# Fitting a nanobody to a KilA-N/APSES-type domain

This site on the target, a cyanobacterial KilA N-terminal/APSES-type HTH DNA-binding domain, mixes charged and oily side chains across helices and a loop. A binder must cover the nonpolar patches without stranding the charges between them. All structures and binding effects here are computed estimates that experiments would have to confirm.

Target: MDLDIPLHLILAAMSDEGGMFKKTSAADFCARWTLDKKGVAIDQRGYREASKALLSELTGYQTTSTNIWLSDRERTPELVEKYLTLVDLVWMAEKLKEKAVDDSAKDM

Starting nanobody: QVQLVESGGGSVQAGGSLRLSCAASGYNFLDYVIAWFRQAPGKGDERVAVIQGYPGSTNYADSVKGRFTISQDNAKNTVYLQMNSLKPEDTALYYCASIHISSPSGEYQNWGQGTQVTVSS

This is the structural model for those sequences.
Amino acid sequence: MDLDIPLHLILAAMSDEGGMFKKTSAADFCARWTLDKKGVAIDQRGYREASKALLSELTGYQTTSTNIWLSDRERTPELVEKYLTLVDLVWMAEKLKEKAVDDSAKDM
Amino acid sequence: QVQLVESGGGSVQAGGSLRLSCAASGYNFLDYVIAWFRQAPGKGDERVAVIQGYPGSTNYADSVKGRFTISQDNAKNTVYLQMNSLKPEDTALYYCASIHISSPSGEYQNWGQGTQVTVSS
Repeated sequence: MDLDIPLHLILAAMSDEGGMFKKTSAADFCARWTLDKKGVAIDQRGYREASKALLSELTGYQTTSTNIWLSDRERTPELVEKYLTLVDLVWMAEKLKEKAVDDSAKDM
Repeated sequence: QVQLVESGGGSVQAGGSLRLSCAASGYNFLDYVIAWFRQAPGKGDERVAVIQGYPGSTNYADSVKGRFTISQDNAKNTVYLQMNSLKPEDTALYYCASIHISSPSGEYQNWGQGTQVTVSS
């Protein structure tokens, strides 16, 4: 991995009081990323199926488990939520990197 | 509570351009999806564009792809709809709506009043 995430950001994402890196629910994670990763907006048919698949691809759990997480945060393992929070951080960092490249291209 | 106010509507000849603005108060782009809808006489509502404020991903209706661009300026809490190559069929009341990402079911909860766009041939 050419880009490392600093340890203090990892620890903040895993804390119970993570400030700007608050632990995400699976539903909130998918509301942020399913459109970007699966092309299905929150108001489109197929959004839930796309979200279940996205979570399954990321976590290795079957869609029966990921379906539960989308509906019932209390039945979502805390480690899954911490992991998704780290994925959110990494993917947002990648998005910011892409934006910087695109802005440089416009200046040329 | 999120309040949405549209502006930028008006009359334009076919082939022209307009930019609509949706100014949002009580809005945090990290937590909301914002979409533009339009309602033409005798037709139902059509969602023409949507932006997921974080991470900025967008989606478009087939009828406007390549002609309309949704964007956001997070410092101004404003979402834009750039409408190019306008056609008489684009004549409609345009309005924005929002979904909080934590809301169940993906239903829009806050609606603007709308701004009229009229495209003459």

Numbering runs sequentially along each chain, not by an antibody scheme. Every change is in the binder, and each mutant is built on and compared with the incumbent, the best design so far.

## 1. D31N + P55F

D31 in CDR1 grazes target R32, while P55 in CDR2 rests against target W33, D36 and K95. If both changes are made, the target is predicted to find the nanobody a far looser partner. No reliable pose emerges. Lost charge or added bulk could be responsible.

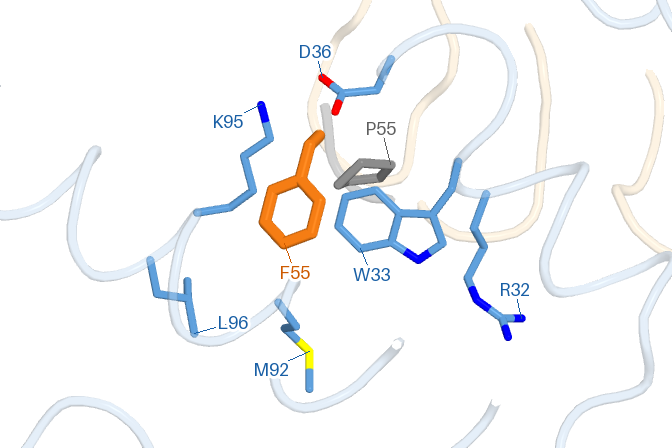
P55F near target W33, D36 and K95, with the old side chain gray, the new one orange and target residues blue. Here and below, any dashes link polar atoms that lie close in one sampled model; the text counts only contacts that most of the models share.

## 2. Y54V

Y54 in CDR2 lies against target R32, D88 and M92 and hydrogen-bonds to D88. The prediction is that Y54V weakens binding. Valine keeps R32 and M92 but loses D88, probably because it lacks both tyrosine's reach and its hydroxyl.

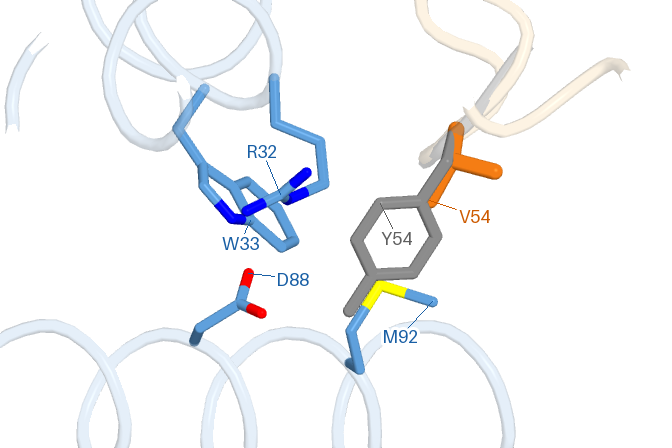
Y54V with target R32, D88 and M92.

## 3. L30F + P55Y

L30 in CDR1 only brushes target R32, and P55 meets target W33, D36 and K95. This variant is predicted to bind worse. F30 settles against R32, while Y55 trades D36 for target M92 and L96. An aromatic ring may fit poorly at 55, though neither one tried there comes alone.

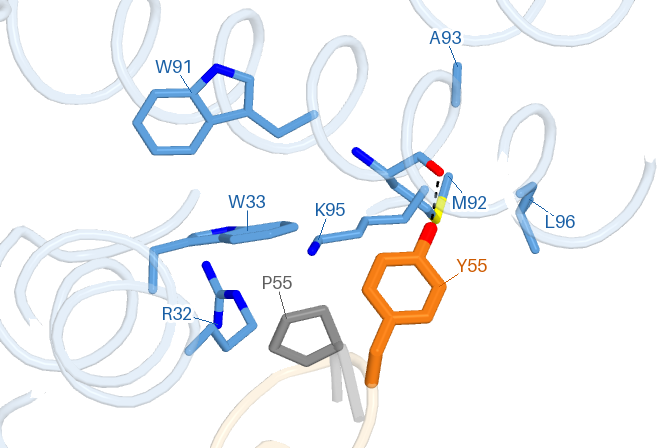
P55Y with target W33, M92, K95 and L96.

## 4. G106F

G106 in CDR3 makes only glancing contact with target I42 and D43. The predicted effect of G106F is a probable wash, and the incumbent stays. The ring reaches target I42 and Y47, but the cost of accommodating it may cancel that gain.

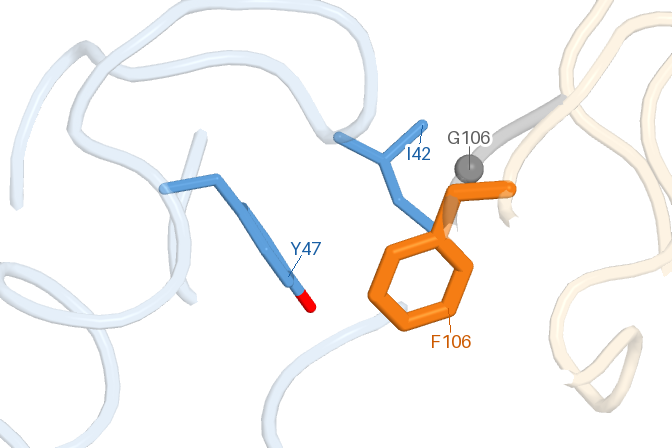
G106F with target I42 and Y47.

## 5. S57H

S57 in CDR2 sits against target L35 and D36 and hydrogen-bonds to D36. With S57H, the modelled complex seems far more loosely bound. It has no dependable pose, perhaps because an imidazole cannot fit where the small hydroxyl meets the carboxylate.

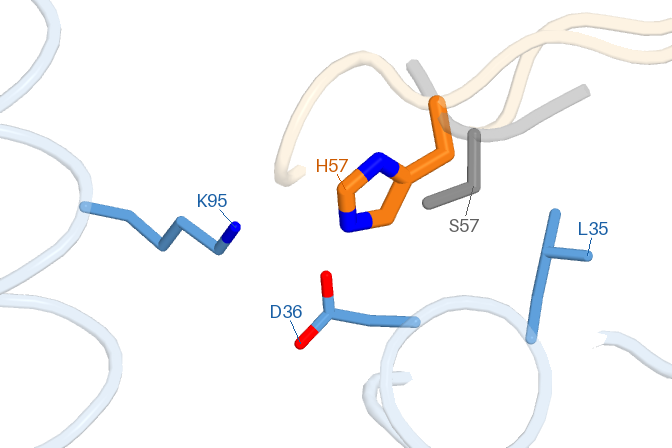
S57H with target L35, D36 and K95.

## 6. Y108F

Y108 in CDR3 leans on target D43 and hydrogen-bonds to it. The Y108F variant is expected to show weaker binding than the incumbent. The ring still touches D43 but the hydrogen bond is gone, which points to the hydroxyl's value.

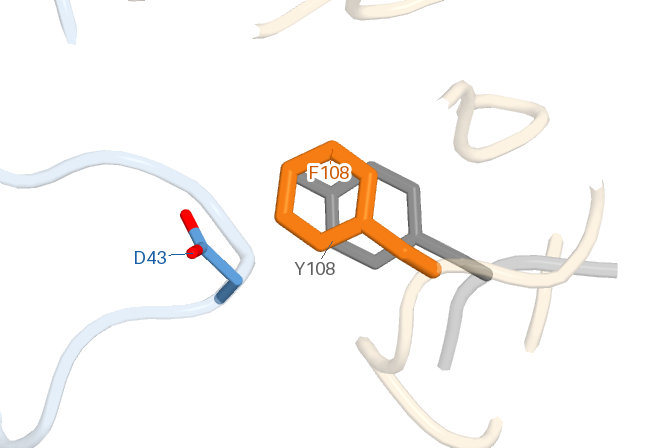
Y108F with target D43.

## 7. Q52Y

Q52 in CDR2 contacts target R32 and hydrogen-bonds to the backbone of target A31. If Q52Y is introduced, the target should find the nanobody an essentially unchanged partner in the model, so glutamine stays. Tyrosine touches target A31, L35 and I42 and bonds to the I42 backbone instead, apparently an even trade.

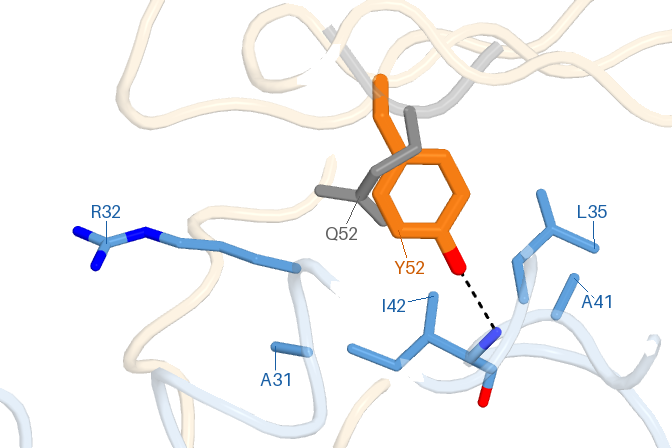
Q52Y with target A31, R32, L35 and I42.

## 8. G106L

G106 again starts with just a light touch on target I42 and D43. The prediction is that G106L strengthens binding, making it the incumbent. Leucine covers target I42 and Y47, while binder V33, P55 and N59 pick up target I42, R32 and A41, respectively. Phenylalanine reaches the same patch without benefit, so leucine's smaller, more flexible shape may matter.

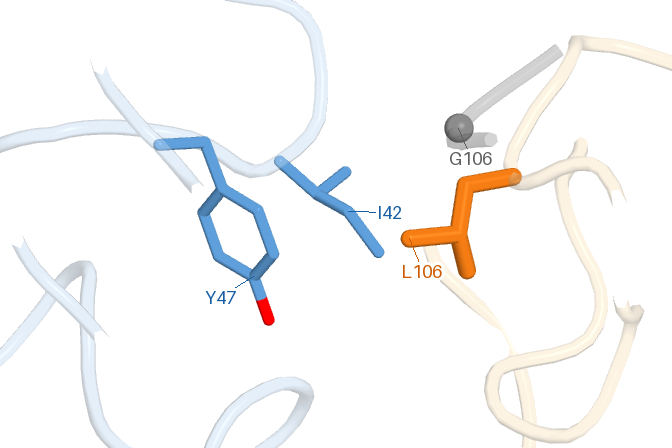
G106L with target I42 and Y47.

## 9. N59L

N59 in CDR2 now touches target L35 and A41. The N59L variant is predicted to bind worse. Leucine retains L35 but loses A41, and may suit this spot beside the target loop less well than a polar amide.

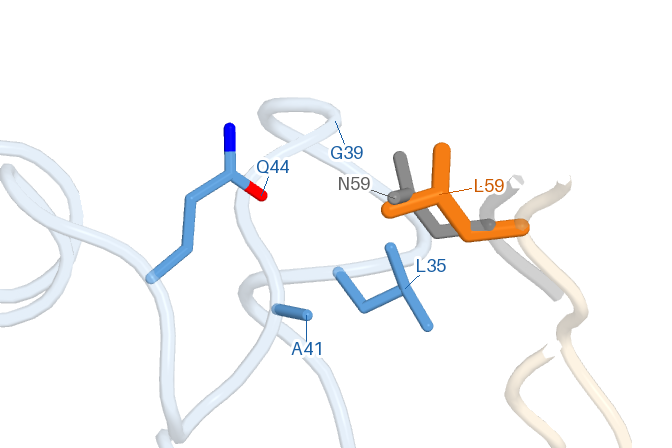
N59L with target L35, A41 and Q44.

## 10. L30A + V33E

In CDR1, L30 skims target R32 and V33 rests on target I42. The computed verdict on this pair is probable severe impairment. No trustworthy pose results. A carboxylate against oily I42 and near target D43 is a plausible cause, though trimming L30 may also contribute.

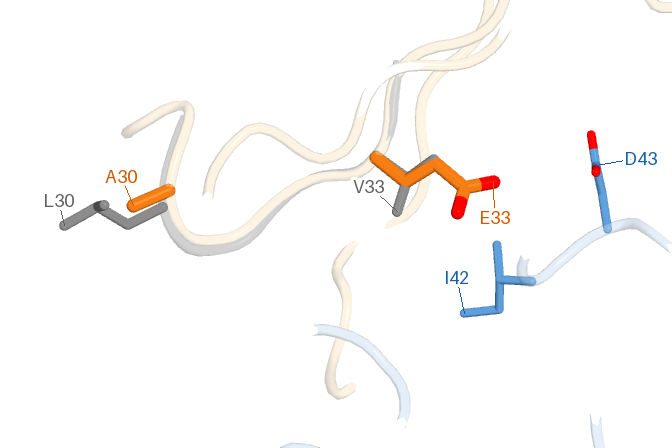
V33E and L30A overlaid on the incumbent's pose, with target I42 and D43.

## 11. I99L + Y108K

In CDR3, I99 lightly touches target I42 and Y108 hydrogen-bonds to target D43. With both changes, the predicted complex seems much more loosely bound, and its pose is uncertain. Lysine's charge may be no substitute for a well-placed phenol, but the share due to I99L is unknown.

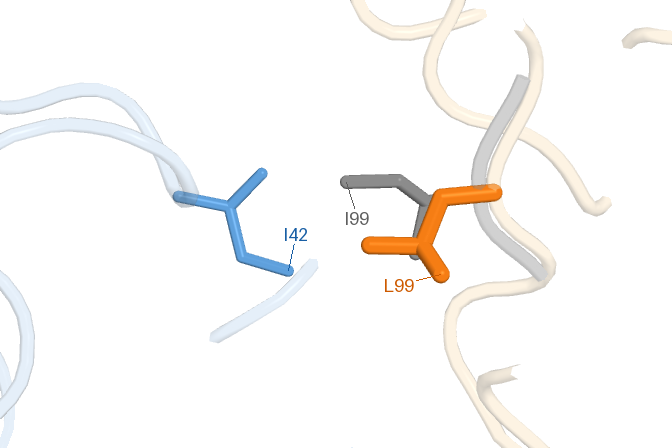
I99L overlaid on the incumbent's pose, with target I42.

## 12. Y108L

Y108 offers target D43 both a ring and a hydroxyl. The Y108L variant is expected to show far weaker binding than the incumbent. No convincing pose is found. Since phenylalanine costs less, albeit in an earlier background, the ring probably contributes along with the hydroxyl.

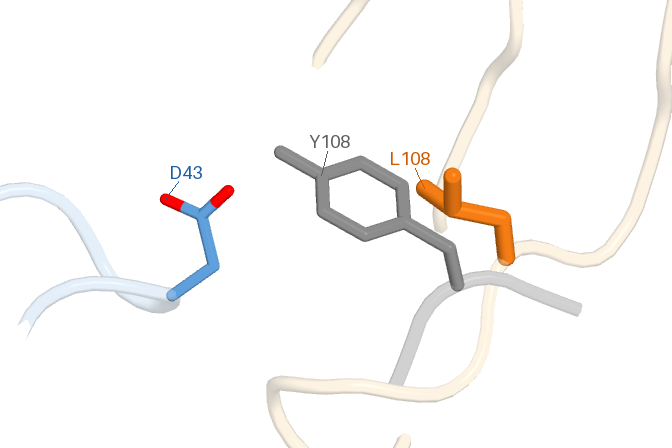
Y108L with target D43.

## 13. G53L

G53 in CDR2 has no consistent contact with the target. If G53L is built in, the target is predicted to find the nanobody a tighter partner, and this mutant becomes the incumbent. L53 also stays clear of the target. Binder Y54 gains target W33, but binder Q52 loses its backbone hydrogen bond, P55 leaves target R32 and L106 leaves target Y47. These contacts do not explain the gain; leucine may reshape or stiffen CDR2.

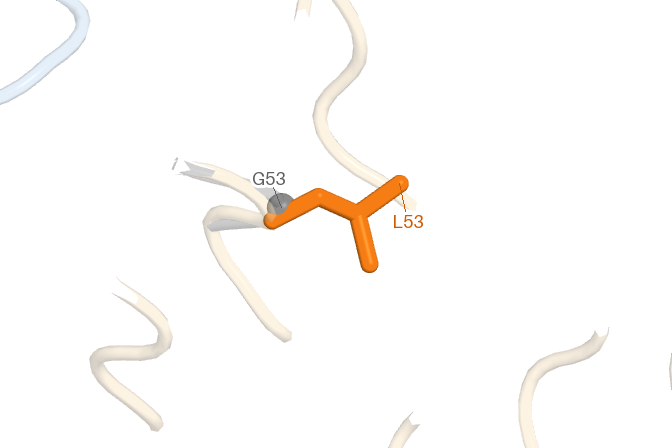
G53L, with no target residue close enough to draw.

## 14. V50A + S57T

In CDR2, V50 grazes target A41 and S57 hydrogen-bonds to target D36 beside L35. The prediction is that this pair greatly weakens binding. T57 keeps serine's contacts, while A50 has no lasting ones. Binder N59 gains a hydrogen bond to target Q44, and a salt bridge between binder D31 and target R32 is lost. The large drop is not clearly explained, and either change could be responsible.

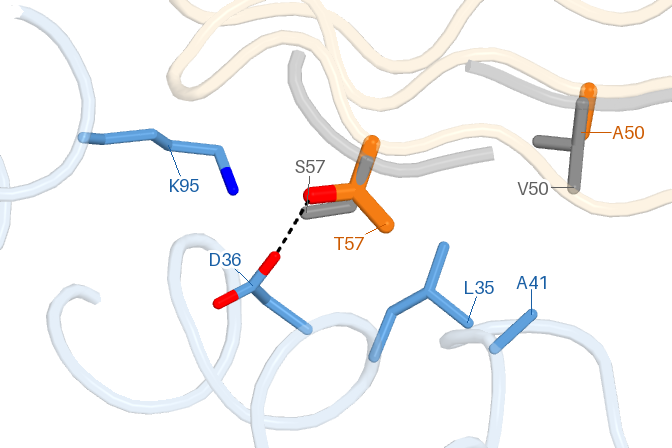
S57T and V50A with target L35, D36 and A41.

## 15. S57D

S57 presents a neutral hydroxyl to target D36 and also touches target L35. The S57D variant is predicted to bind worse. Aspartate forms a salt bridge with target K95 but loses the hydrogen bond and sits close to negatively charged D36. Repulsion likely outweighs the new pairing.

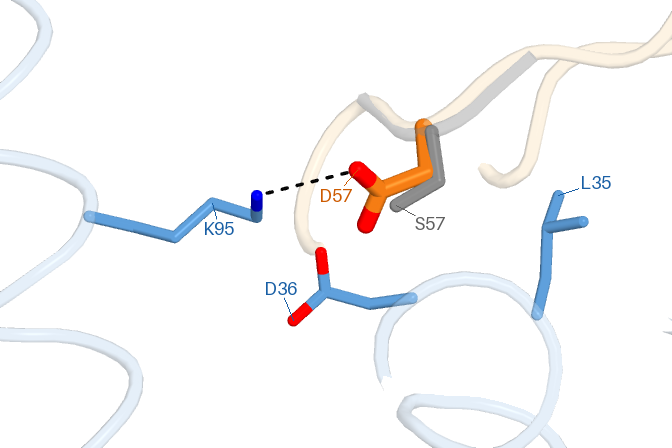
S57D with target L35, D36 and K95.

## 16. S57K + N59S

S57 contacts target L35 and D36, and N59 contacts target L35 and A41. The computed verdict here is a probable major setback. The mutant has no credible pose. Lysine complements D36 in charge but may be too long, and N59S could also be at fault.

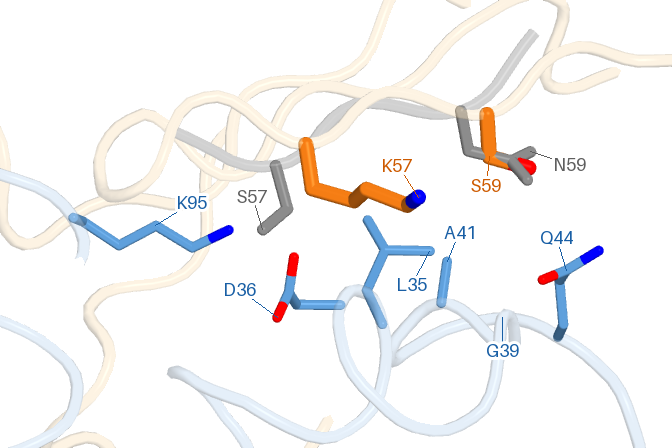
S57K and N59S with target L35, D36, A41 and K95.

## 17. I34M + P55T

I34 in CDR1 makes no sustained target contact, while P55 lies against target W33, D36 and K95. With both changes, the modelled complex seems more tightly bound, and both are kept. T55 holds the same partners, and M34 stays off the interface. Binder Q52 regains its bond to target A31 and L106 regains target Y47, while N59 lets go of target L35 and A41. The loops may settle differently, but neither change can be credited alone.

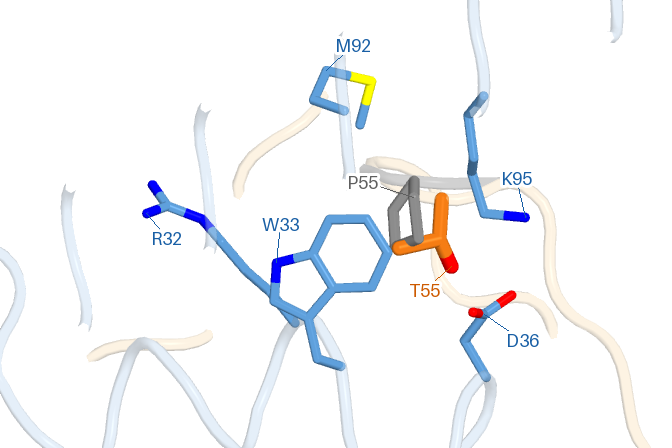
P55T with target W33, D36 and K95.

## What this target wants

The best design carries I34M + G53L + P55T + G106L. It is predicted to bind far better than the start, with a confidently modelled interface.

Final nanobody: QVQLVESGGGSVQAGGSLRLSCAASGYNFLDYVMAWFRQAPGKGDERVAVIQLYTGSTNYADSVKGRFTISQDNAKNTVYLQMNSLKPEDTALYYCASIHISSPSLEYQNWGQGTQVTVSS

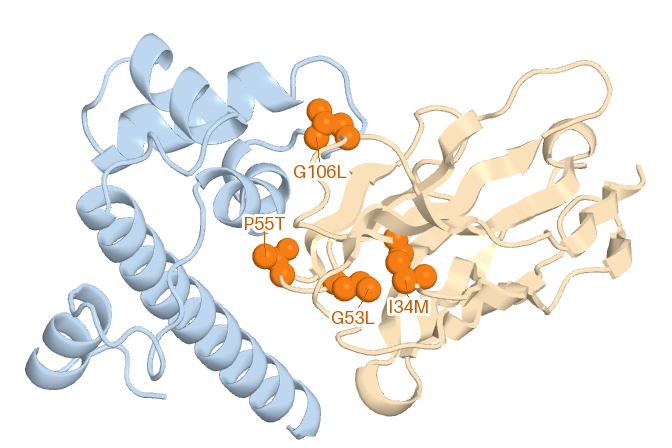
The final complex, with the target pale blue, the binder pale orange and side chains that differ from the start as orange spheres.

The predictions favor neutral hydroxyls facing the target's aspartates: binder Y54 at D88, S57 at D36 and Y108 at D43. Target I42 takes aliphatic cover from binder V33, I99 and L106, the last also reaching target Y47. A compact residue at binder 55 seems to suit target W33, D36 and K95, and leucine is preferred to glycine at binder 53 despite making no steady contact.

Binder D31 and framework R47 form salt bridges with target R32 and D43, respectively. Binder Q52 and I101 meet target A31 and R32, and binder S102 hydrogen-bonds to target D28. Of these, R47, I101 and S102 are untested, and position 52 tolerates tyrosine.

The predictions argue against stripping down binder Y54 or Y108, putting bulk or charge at 57, and using leucine at 59. Aromatics at 55 and an acid at 33 also look unfavorable, though that evidence comes only from paired changes.